# Designing a minibinder for nucleoid-associated protein H4K34_03115

The target is nucleoid-associated protein H4K34_03115 from Croceimicrobium.

Target sequence: MFGNIKDMMGKLQEAQAQAKDMKDRLEQIEIKESFQGIEIVINGNRKLRDLKIDPALAQDAEELEDKLLLALNKALEKAEALHDAEMKKMASGMMPGLDMFN

Starting minibinder sequence: VRSVSLQLLELGDDTALVRVIFYDEDDNEILDVDEEGEADEENPDIFSFEVTYDGTDYVALILVIDGFILAAGAYDEDGDEVEIKSLQPLPQ

Here is the predicted structure of the unmutated complex.
Amino acid sequence: MFGNIKDMMGKLQEAQAQAKDMKDRLEQIEIKESFQGIEIVINGNRKLRDLKIDPALAQDAEELEDKLLLALNKALEKAEALHDAEMKKMASGMMPGLDMFN
Amino acid sequence: VRSVSLQLLELGDDTALVRVIFYDEDDNEILDVDEEGEADEENPDIFSFEVTYDGTDYVALILVIDGFILAAGAYDEDGDEVEIKSLQPLPQ
């Protein structure tokens, strides 16, 4: 009993180390989203790294706000998709053949 | 008990709430309960759960990262492995 649980604990600790390495790699992966004069850089852990706005957009605050919201949401969706895909890929590699997402 | 499904329901600092579903050899659900487990003192992302069913004690261990169960194992009181049928992440 305790031997089998202890062996599983060791396997989970190895998986934990792999997950930590994955998150460190995701921190360094950057996604650039460009939308109608707005450029956003976001990393694989959904942290915003850069924002650039074409000065021409500053002439209409309402238009800028609308476009900025769309650009930010697009960037967040891409970052979330990347993060979730990597987490799912890691989980599938650790537990092959398991239905992890039903 | 042939297999078990584990669904992460809630996460605290050192606890996790998991829905535990046991299945028989025909994949019929024979138990469906919520169990609270505690984080290991040395491995705060690893949680353990104890469930008693029909006079038999079971233990499950899960690794949770960012709301996902990345790996798990379940055992009966004799140390025999219970098959993991599914692992479901924390709901958004």

All structures and effects described here come from computation, with no experimental measurement.

## Strand 5 and the target's first helix

The first candidate, Leu63Gln/Ile65Tyr, is expected to reduce affinity sharply. In the starting design, Leu63 rests on the target's Ala15 and Gln16, and Ile65 on its Ala19 and Met87. The candidate has no reliable docked structure. A polar amide and a bulky ring may fit poorly against these small alanines.

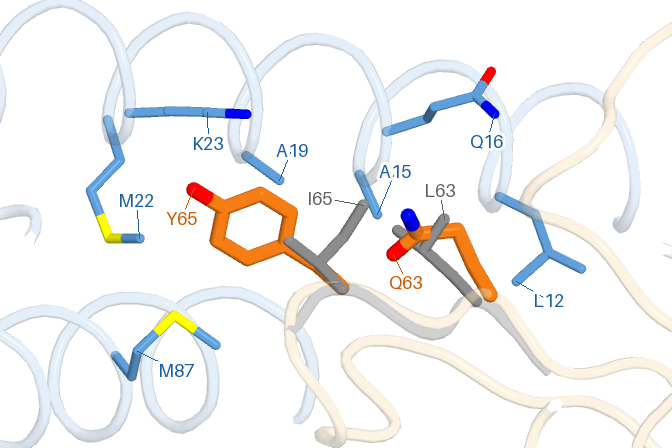
Leu63Gln and Ile65Tyr near target Ala15, Gln16, Ala19 and Met87, with old side chains gray, new ones orange and target residues blue. Each close-up shows one of several predicted models, with close polar atoms joined by dashes; the discussion ignores those that don't recur across predictions.

Asp40Glu/Leu61Met leaves predicted affinity about the same. Met61 keeps leucine's contact with target Met8, and both longer side chains reach Met9. Meanwhile, the binder's Asn43 switches its hydrogen bond from target Gln13 to Gln16, and its Phe68 loses target Phe101, so gains and losses may cancel.

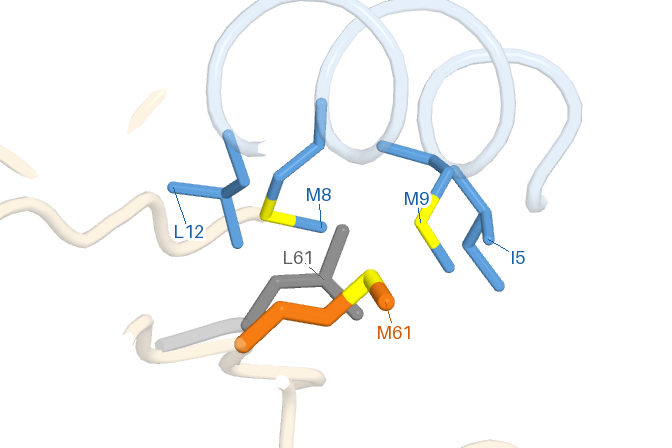
Leu61Met beside target Ile5, Met8, Met9 and Leu12.

Leu61Phe/Leu63Ala is expected to be a weaker binder. Phe61 adds a contact with target Ile5, but the short Ala63 gives up Ala15 and Gln16 for Leu12, and the binder's Asn43 loses its hydrogen bond to target Gln13. The ring probably cannot repay those losses.

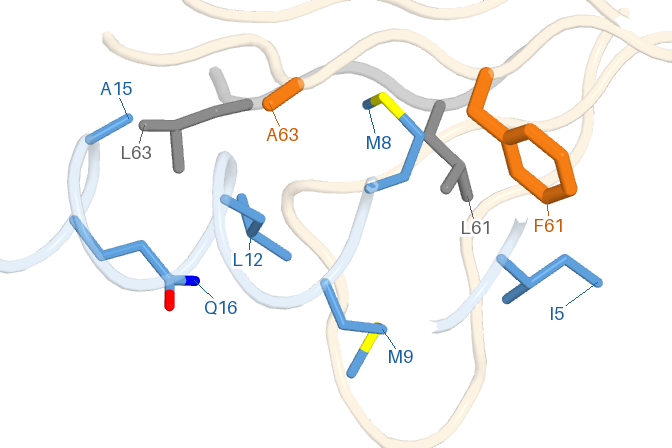
Leu61Phe and Leu63Ala along target Ile5, Met8, Leu12, Ala15 and Gln16.

## Strand 6 and its neighbors

Phe68Trp/Ala71Phe/Tyr75Lys/Gln88Ser is expected to enhance affinity. Where Ala71 touched only target Met95, Phe71 also reaches Lys11, Leu12, Ala15 and Met94, bridging two helices. Trp68 keeps target Met87 and trades Asp84 and Phe101 for Lys88. Lys75 stays on target Met8 and hydrogen-bonds to the backbone of Asn4, while Ser88 largely lets go of the target's tail. Filling space at 71 is an appealing explanation, though no substitution is tested alone. This candidate becomes the parent sequence.

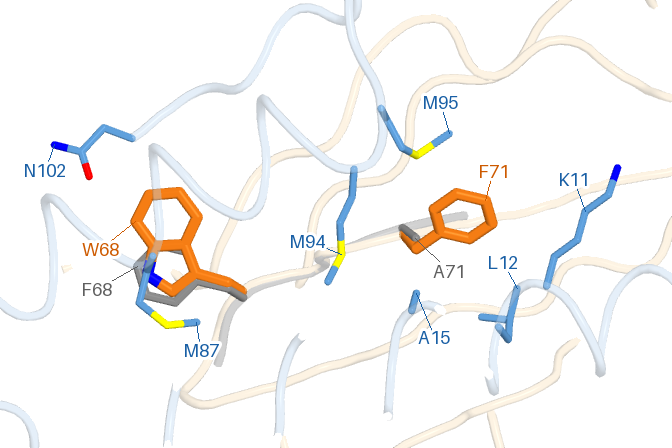
Ala71Phe and Phe68Trp with target Lys11, Leu12, Ala15, Met87, Met94 and Met95.

For Ile46Val/Glu50Leu/Leu61Phe/Ala72Leu, the predicted effect is strongly negative. The binder shifts: Val46 and Phe61 both lose target Met9, and Phe61 moves toward Gly3, Asn4 and Ile5. Leu50 stays on target Phe2, and Leu72 gains Lys11 and Leu12. The added bulk may push the sheet out of its better position.

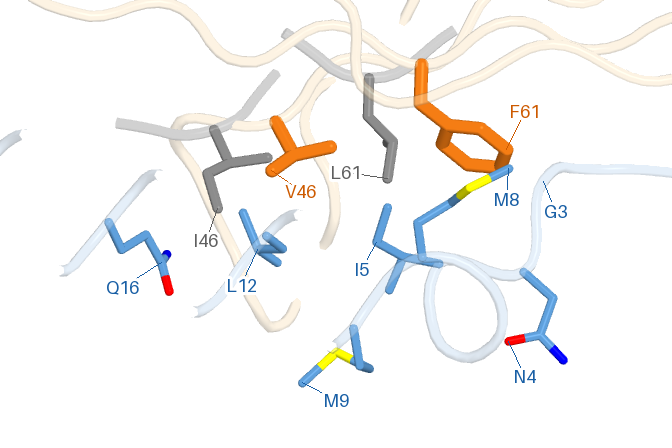
Leu61Phe and Ile46Val near target Gly3, Asn4, Ile5, Met8, Met9 and Leu12.

Val20Ala/Asp34Glu/Lys75Ile/Leu87Ile is expected to bind much like the parent sequence. Positions 20 and 34 have no lasting contact with the target. Ile75 replaces the hydrogen bond to target Asn4 with packing on Asn4 and Ile5, while Ile87 gains target Met95 but loses a backbone hydrogen bond with Asp99. Packing seems able to stand in for these polar contacts.

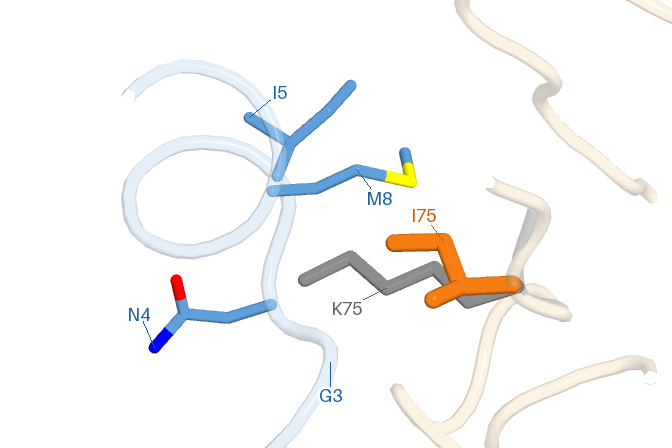
Lys75Ile beside target Asn4, Ile5 and Met8.

Leu70Gly/Ala72Val/Lys75Phe/Ser86Phe is expected to be a far weaker binder. No dependable complex emerges. Glycine removes the side chain that covered target Met87, Ala91 and Met94, and may loosen the strand. The other substitutions, near target Met95, Met8 and Asp99, could also contribute.

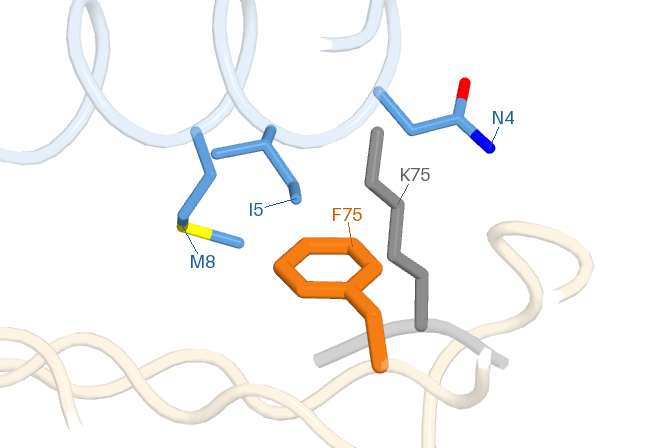
Lys75Phe with target Asn4, Ile5 and Met8.

## Around target Phe2 and the helical surface

Glu50Lys/Leu63Ile/Ile65Met/Glu77Leu is expected to reduce affinity greatly. Positions 50 and 77 both leave target Phe2, as does the binder's Asp57. Ile63 adds target Leu12, but Met65 loses Met87. Releasing the target's N-terminus and part of the contact with a second helix plausibly outweighs the gain.

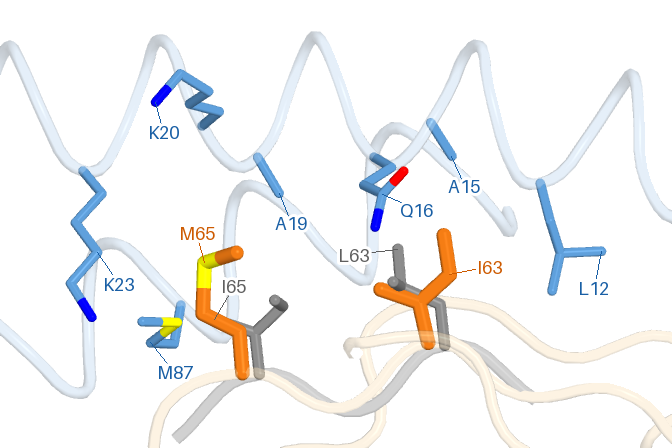
Ile65Met and Leu63Ile near target Leu12, Ala15, Gln16, Ala19, Lys23 and Met87.

With Val59Tyr/Phe71Met, the predicted effect is neutral. Met71 touches the same target residues as phenylalanine, suggesting that this site needs hydrophobic bulk more than a ring. Tyr59 swaps target Phe2 for Met1. The binder's Asp57 and Glu77 also lose Phe2, so that contact appears negotiable.

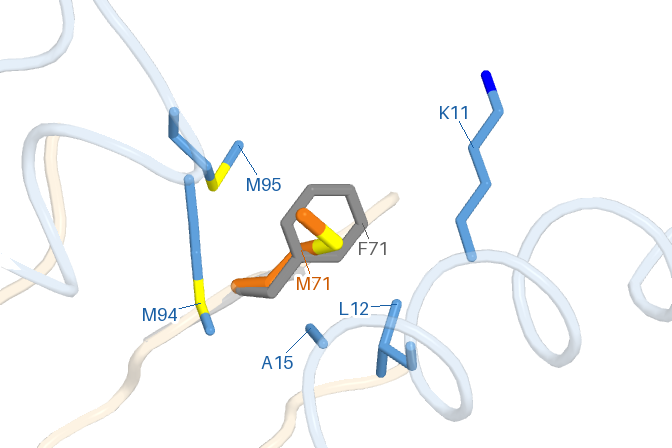
Phe71Met among target Lys11, Leu12, Ala15, Met94 and Met95.

Asp45Pro/Tyr58Phe/Ile62Thr/Ala72Ile has a strongly negative predicted effect. The original residues only graze target Gln16, Phe2, Leu12 and Met95, respectively, yet the candidate cannot be docked with confidence. Contacts do not explain this, and the binder's own fold may be disturbed.

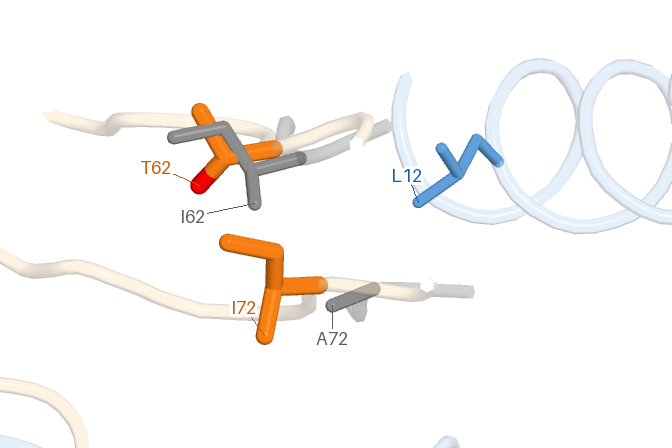
Ala72Ile and Ile62Thr with target Leu12.

Tyr58Gln/Leu70Asp is expected to be a much weaker binder. Its placement on the target is uncertain. Tyr58 hardly touched the target, whereas Leu70 lay against its Met87, Ala91 and Met94. Burying a carboxylate there would cost hydration without offering a charged partner.

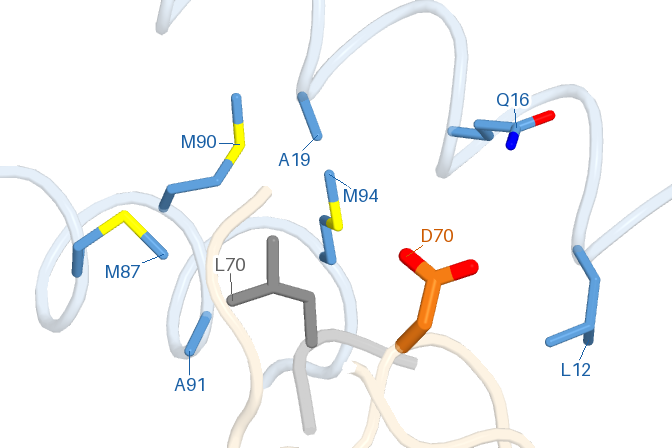
Leu70Asp, laid onto the parent sequence's pose, near target Met87, Met90, Ala91 and Met94.

## The target's two ends

Lys75Gln/Glu81Arg is expected to leave affinity essentially unchanged. Gln75 holds on to target Met8 without the hydrogen bond to Asn4, which again looks dispensable. Position 81 goes from brushing target Lys11 to resting on Phe101, with no net benefit.

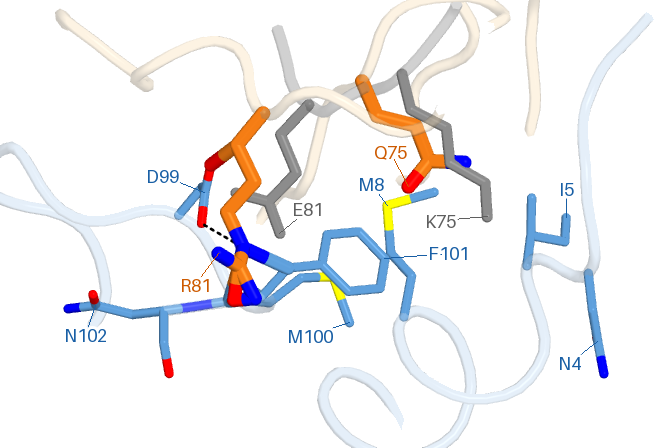
Lys75Gln and Glu81Arg with target Asn4, Met8, Met100 and Phe101.

Gly73Ala/Pro89Lys is expected to be a stronger binder. Gly73 only skimmed target Met8 and Leu12, while alanine's methyl group sits against Met8, which the binder's Val59 now reaches too. Lys89 lightly touches target Asp84, Phe101 and Asn102, where proline had no steady contact. Tighter packing and a firmer strand at 73 could explain the gain, but either substitution may contribute. Both are carried into the new parent sequence.

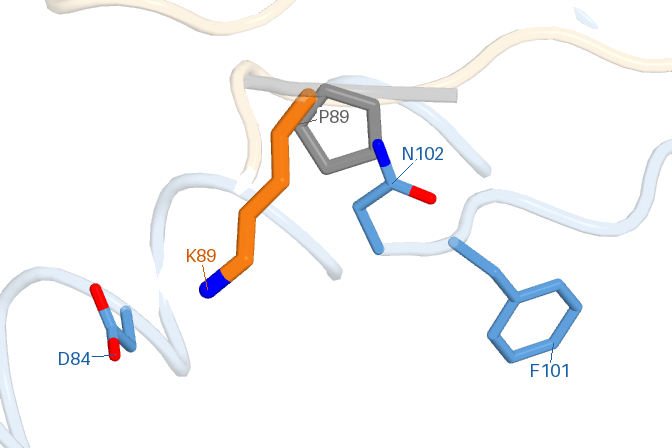
Pro89Lys near target Asp84, Phe101 and Asn102.

The predicted effect of Leu8Pro/Ile62Val/Ala72Gln/Leu87Ile is strongly negative. Ile87 gains target Met95 but loses backbone hydrogen bonds with Asp99 and Phe101, although this substitution was tolerated earlier. Positions 62 and 72 remain peripheral. Pro8 sits away from the target in strand 1, where its missing amide hydrogen could disrupt the sheet.

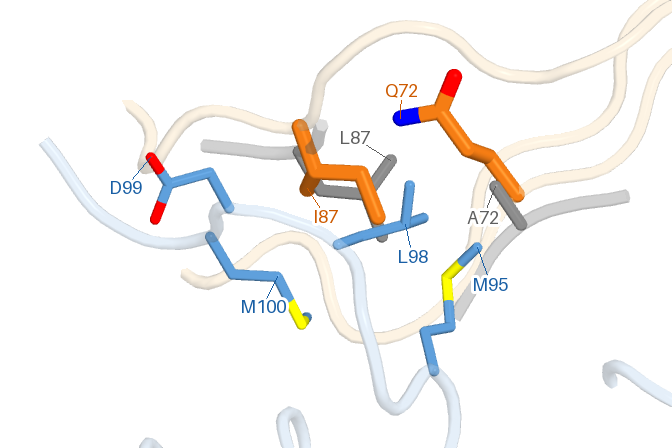
Leu87Ile and Ala72Gln with target Met95, Leu98, Asp99 and Met100.

Ile62Arg/Glu77Gln/Lys89Gly/Pro91Phe is expected to reduce affinity substantially. The calculation settles on no convincing complex. Of the original residues, only Glu77 had a firm contact, with target Phe2, so the interface offers little explanation. Arginine at 62 may unsettle the fold.

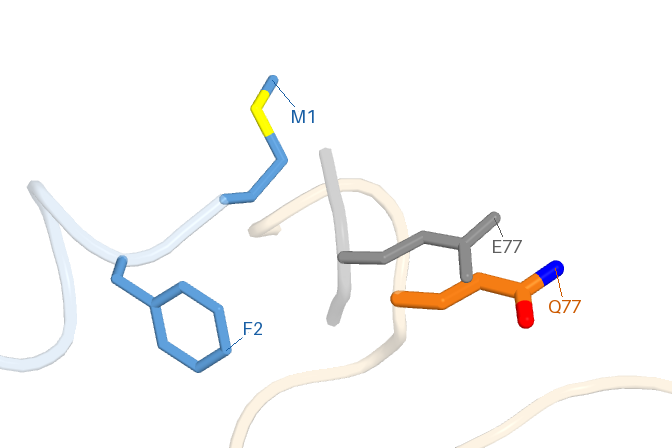
Glu77Gln beside target Met1 and Phe2.

## The methionine patch and its polar rim

Val59Leu/Leu70Lys/Lys75Gln/Lys85Val is expected to bind far more weakly. Leu59 adds target Ile5, Gln75 keeps Met8, and Val85 stays peripheral. Lys70, however, largely withdraws from leucine's patch of target Met87, Met90 and Ala91. The binder's Ile65 also loses packing and its Asp66 loses a salt bridge, suggesting that a charge at 70 disturbs the neighborhood.

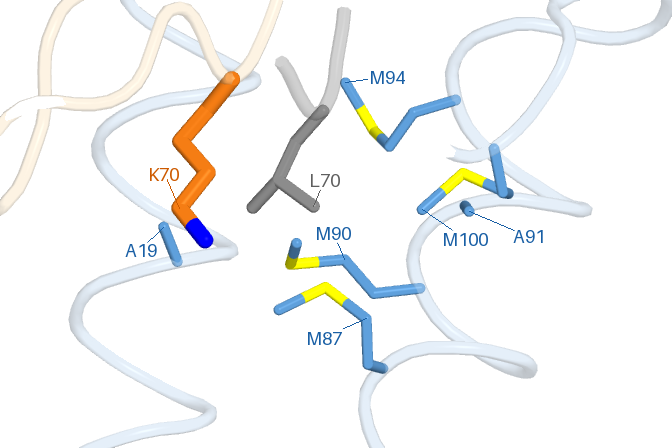
Leu70Lys near target Ala19, Met87, Met90 and Ala91.

Val59Met/Ile62Lys/Leu70Glu/Lys89Met also carries a large negative predicted effect. The binder shifts, and Glu70 leaves the same patch to graze target Asp99 and Met100. Met59 loses target Met8, Lys62 still only brushes Leu12, and Met89 has no steady partner. The patch seems to disfavor either charge.

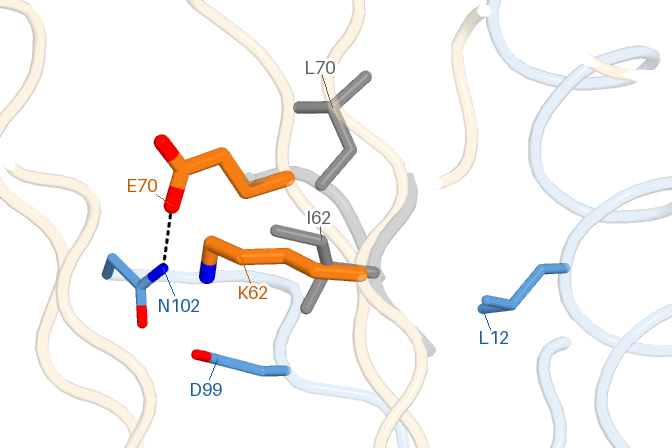
Leu70Glu and Ile62Lys with target Leu12, Asp99 and Asn102, the old binder laid onto the new pose.

Asp66Gln/Lys75Arg is expected to reduce affinity. Gln66 keeps the hydrogen bond to target His83, but the neutral amide loses aspartate's salt bridge with Lys23. Arg75 retains lysine's contacts and adds a salt bridge to target Asp7, while the binder's Ala73 slips off Met8. The new ion pair apparently does not make up for these losses.

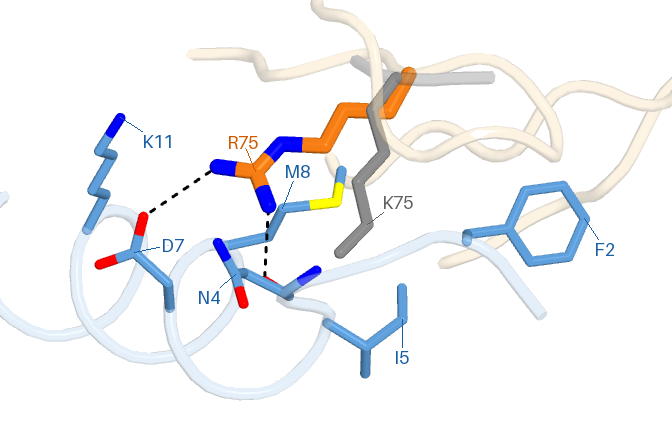
Lys75Arg with target Asn4, Asp7 and Met8.

## The complete interface

The best design carries Phe68Trp/Ala71Phe/Gly73Ala/Tyr75Lys/Gln88Ser/Pro89Lys. It is expected to be a much stronger binder than the starting design, and its interface is modelled with confidence.

Final sequence: VRSVSLQLLELGDDTALVRVIFYDEDDNEILDVDEEGEADEENPDIFSFEVTYDGTDYVALILVIDGWILFAAAKDEDGDEVEIKSLSKLPQ

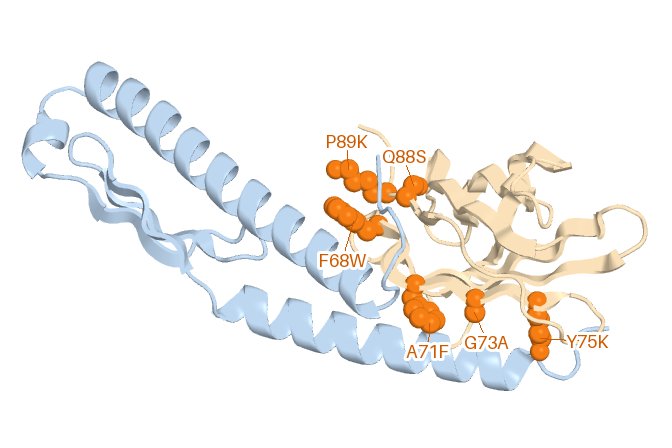
The final complex, with the target pale blue, the binder pale orange and side chains that differ from the start as orange spheres.

## What this target wants

The predictions favor a hydrophobic sheet laid across the target's methionine-rich helices. Binder Ile46, Leu61, Leu63 and Ile65 follow the helix from target Met8 to Ala19, and methionine appears acceptable at 61. Trp68 and Leu70 cover the patch around target Met87. Position 71 suits a large nonpolar side chain, phenylalanine or methionine, and a small alanine fits at 73.

At the edges, the predictions favor keeping binder Asp66 paired with target Lys23 and His83, and Leu87 against the target's tail. Position 75 is permissive, with lysine, isoleucine and glutamine all maintaining contact with target Met8.

The patterns to avoid come from combined substitutions, so they remain inferences. Predicted affinity falls in candidates with charge or glycine at 70, phenylalanine at 61, a small or polar residue at 63, or proline in a strand. It also falls whenever Ile62 or Ala72 is replaced, even though both make little contact with the target, so the favored design preserves the residues that may support its fold.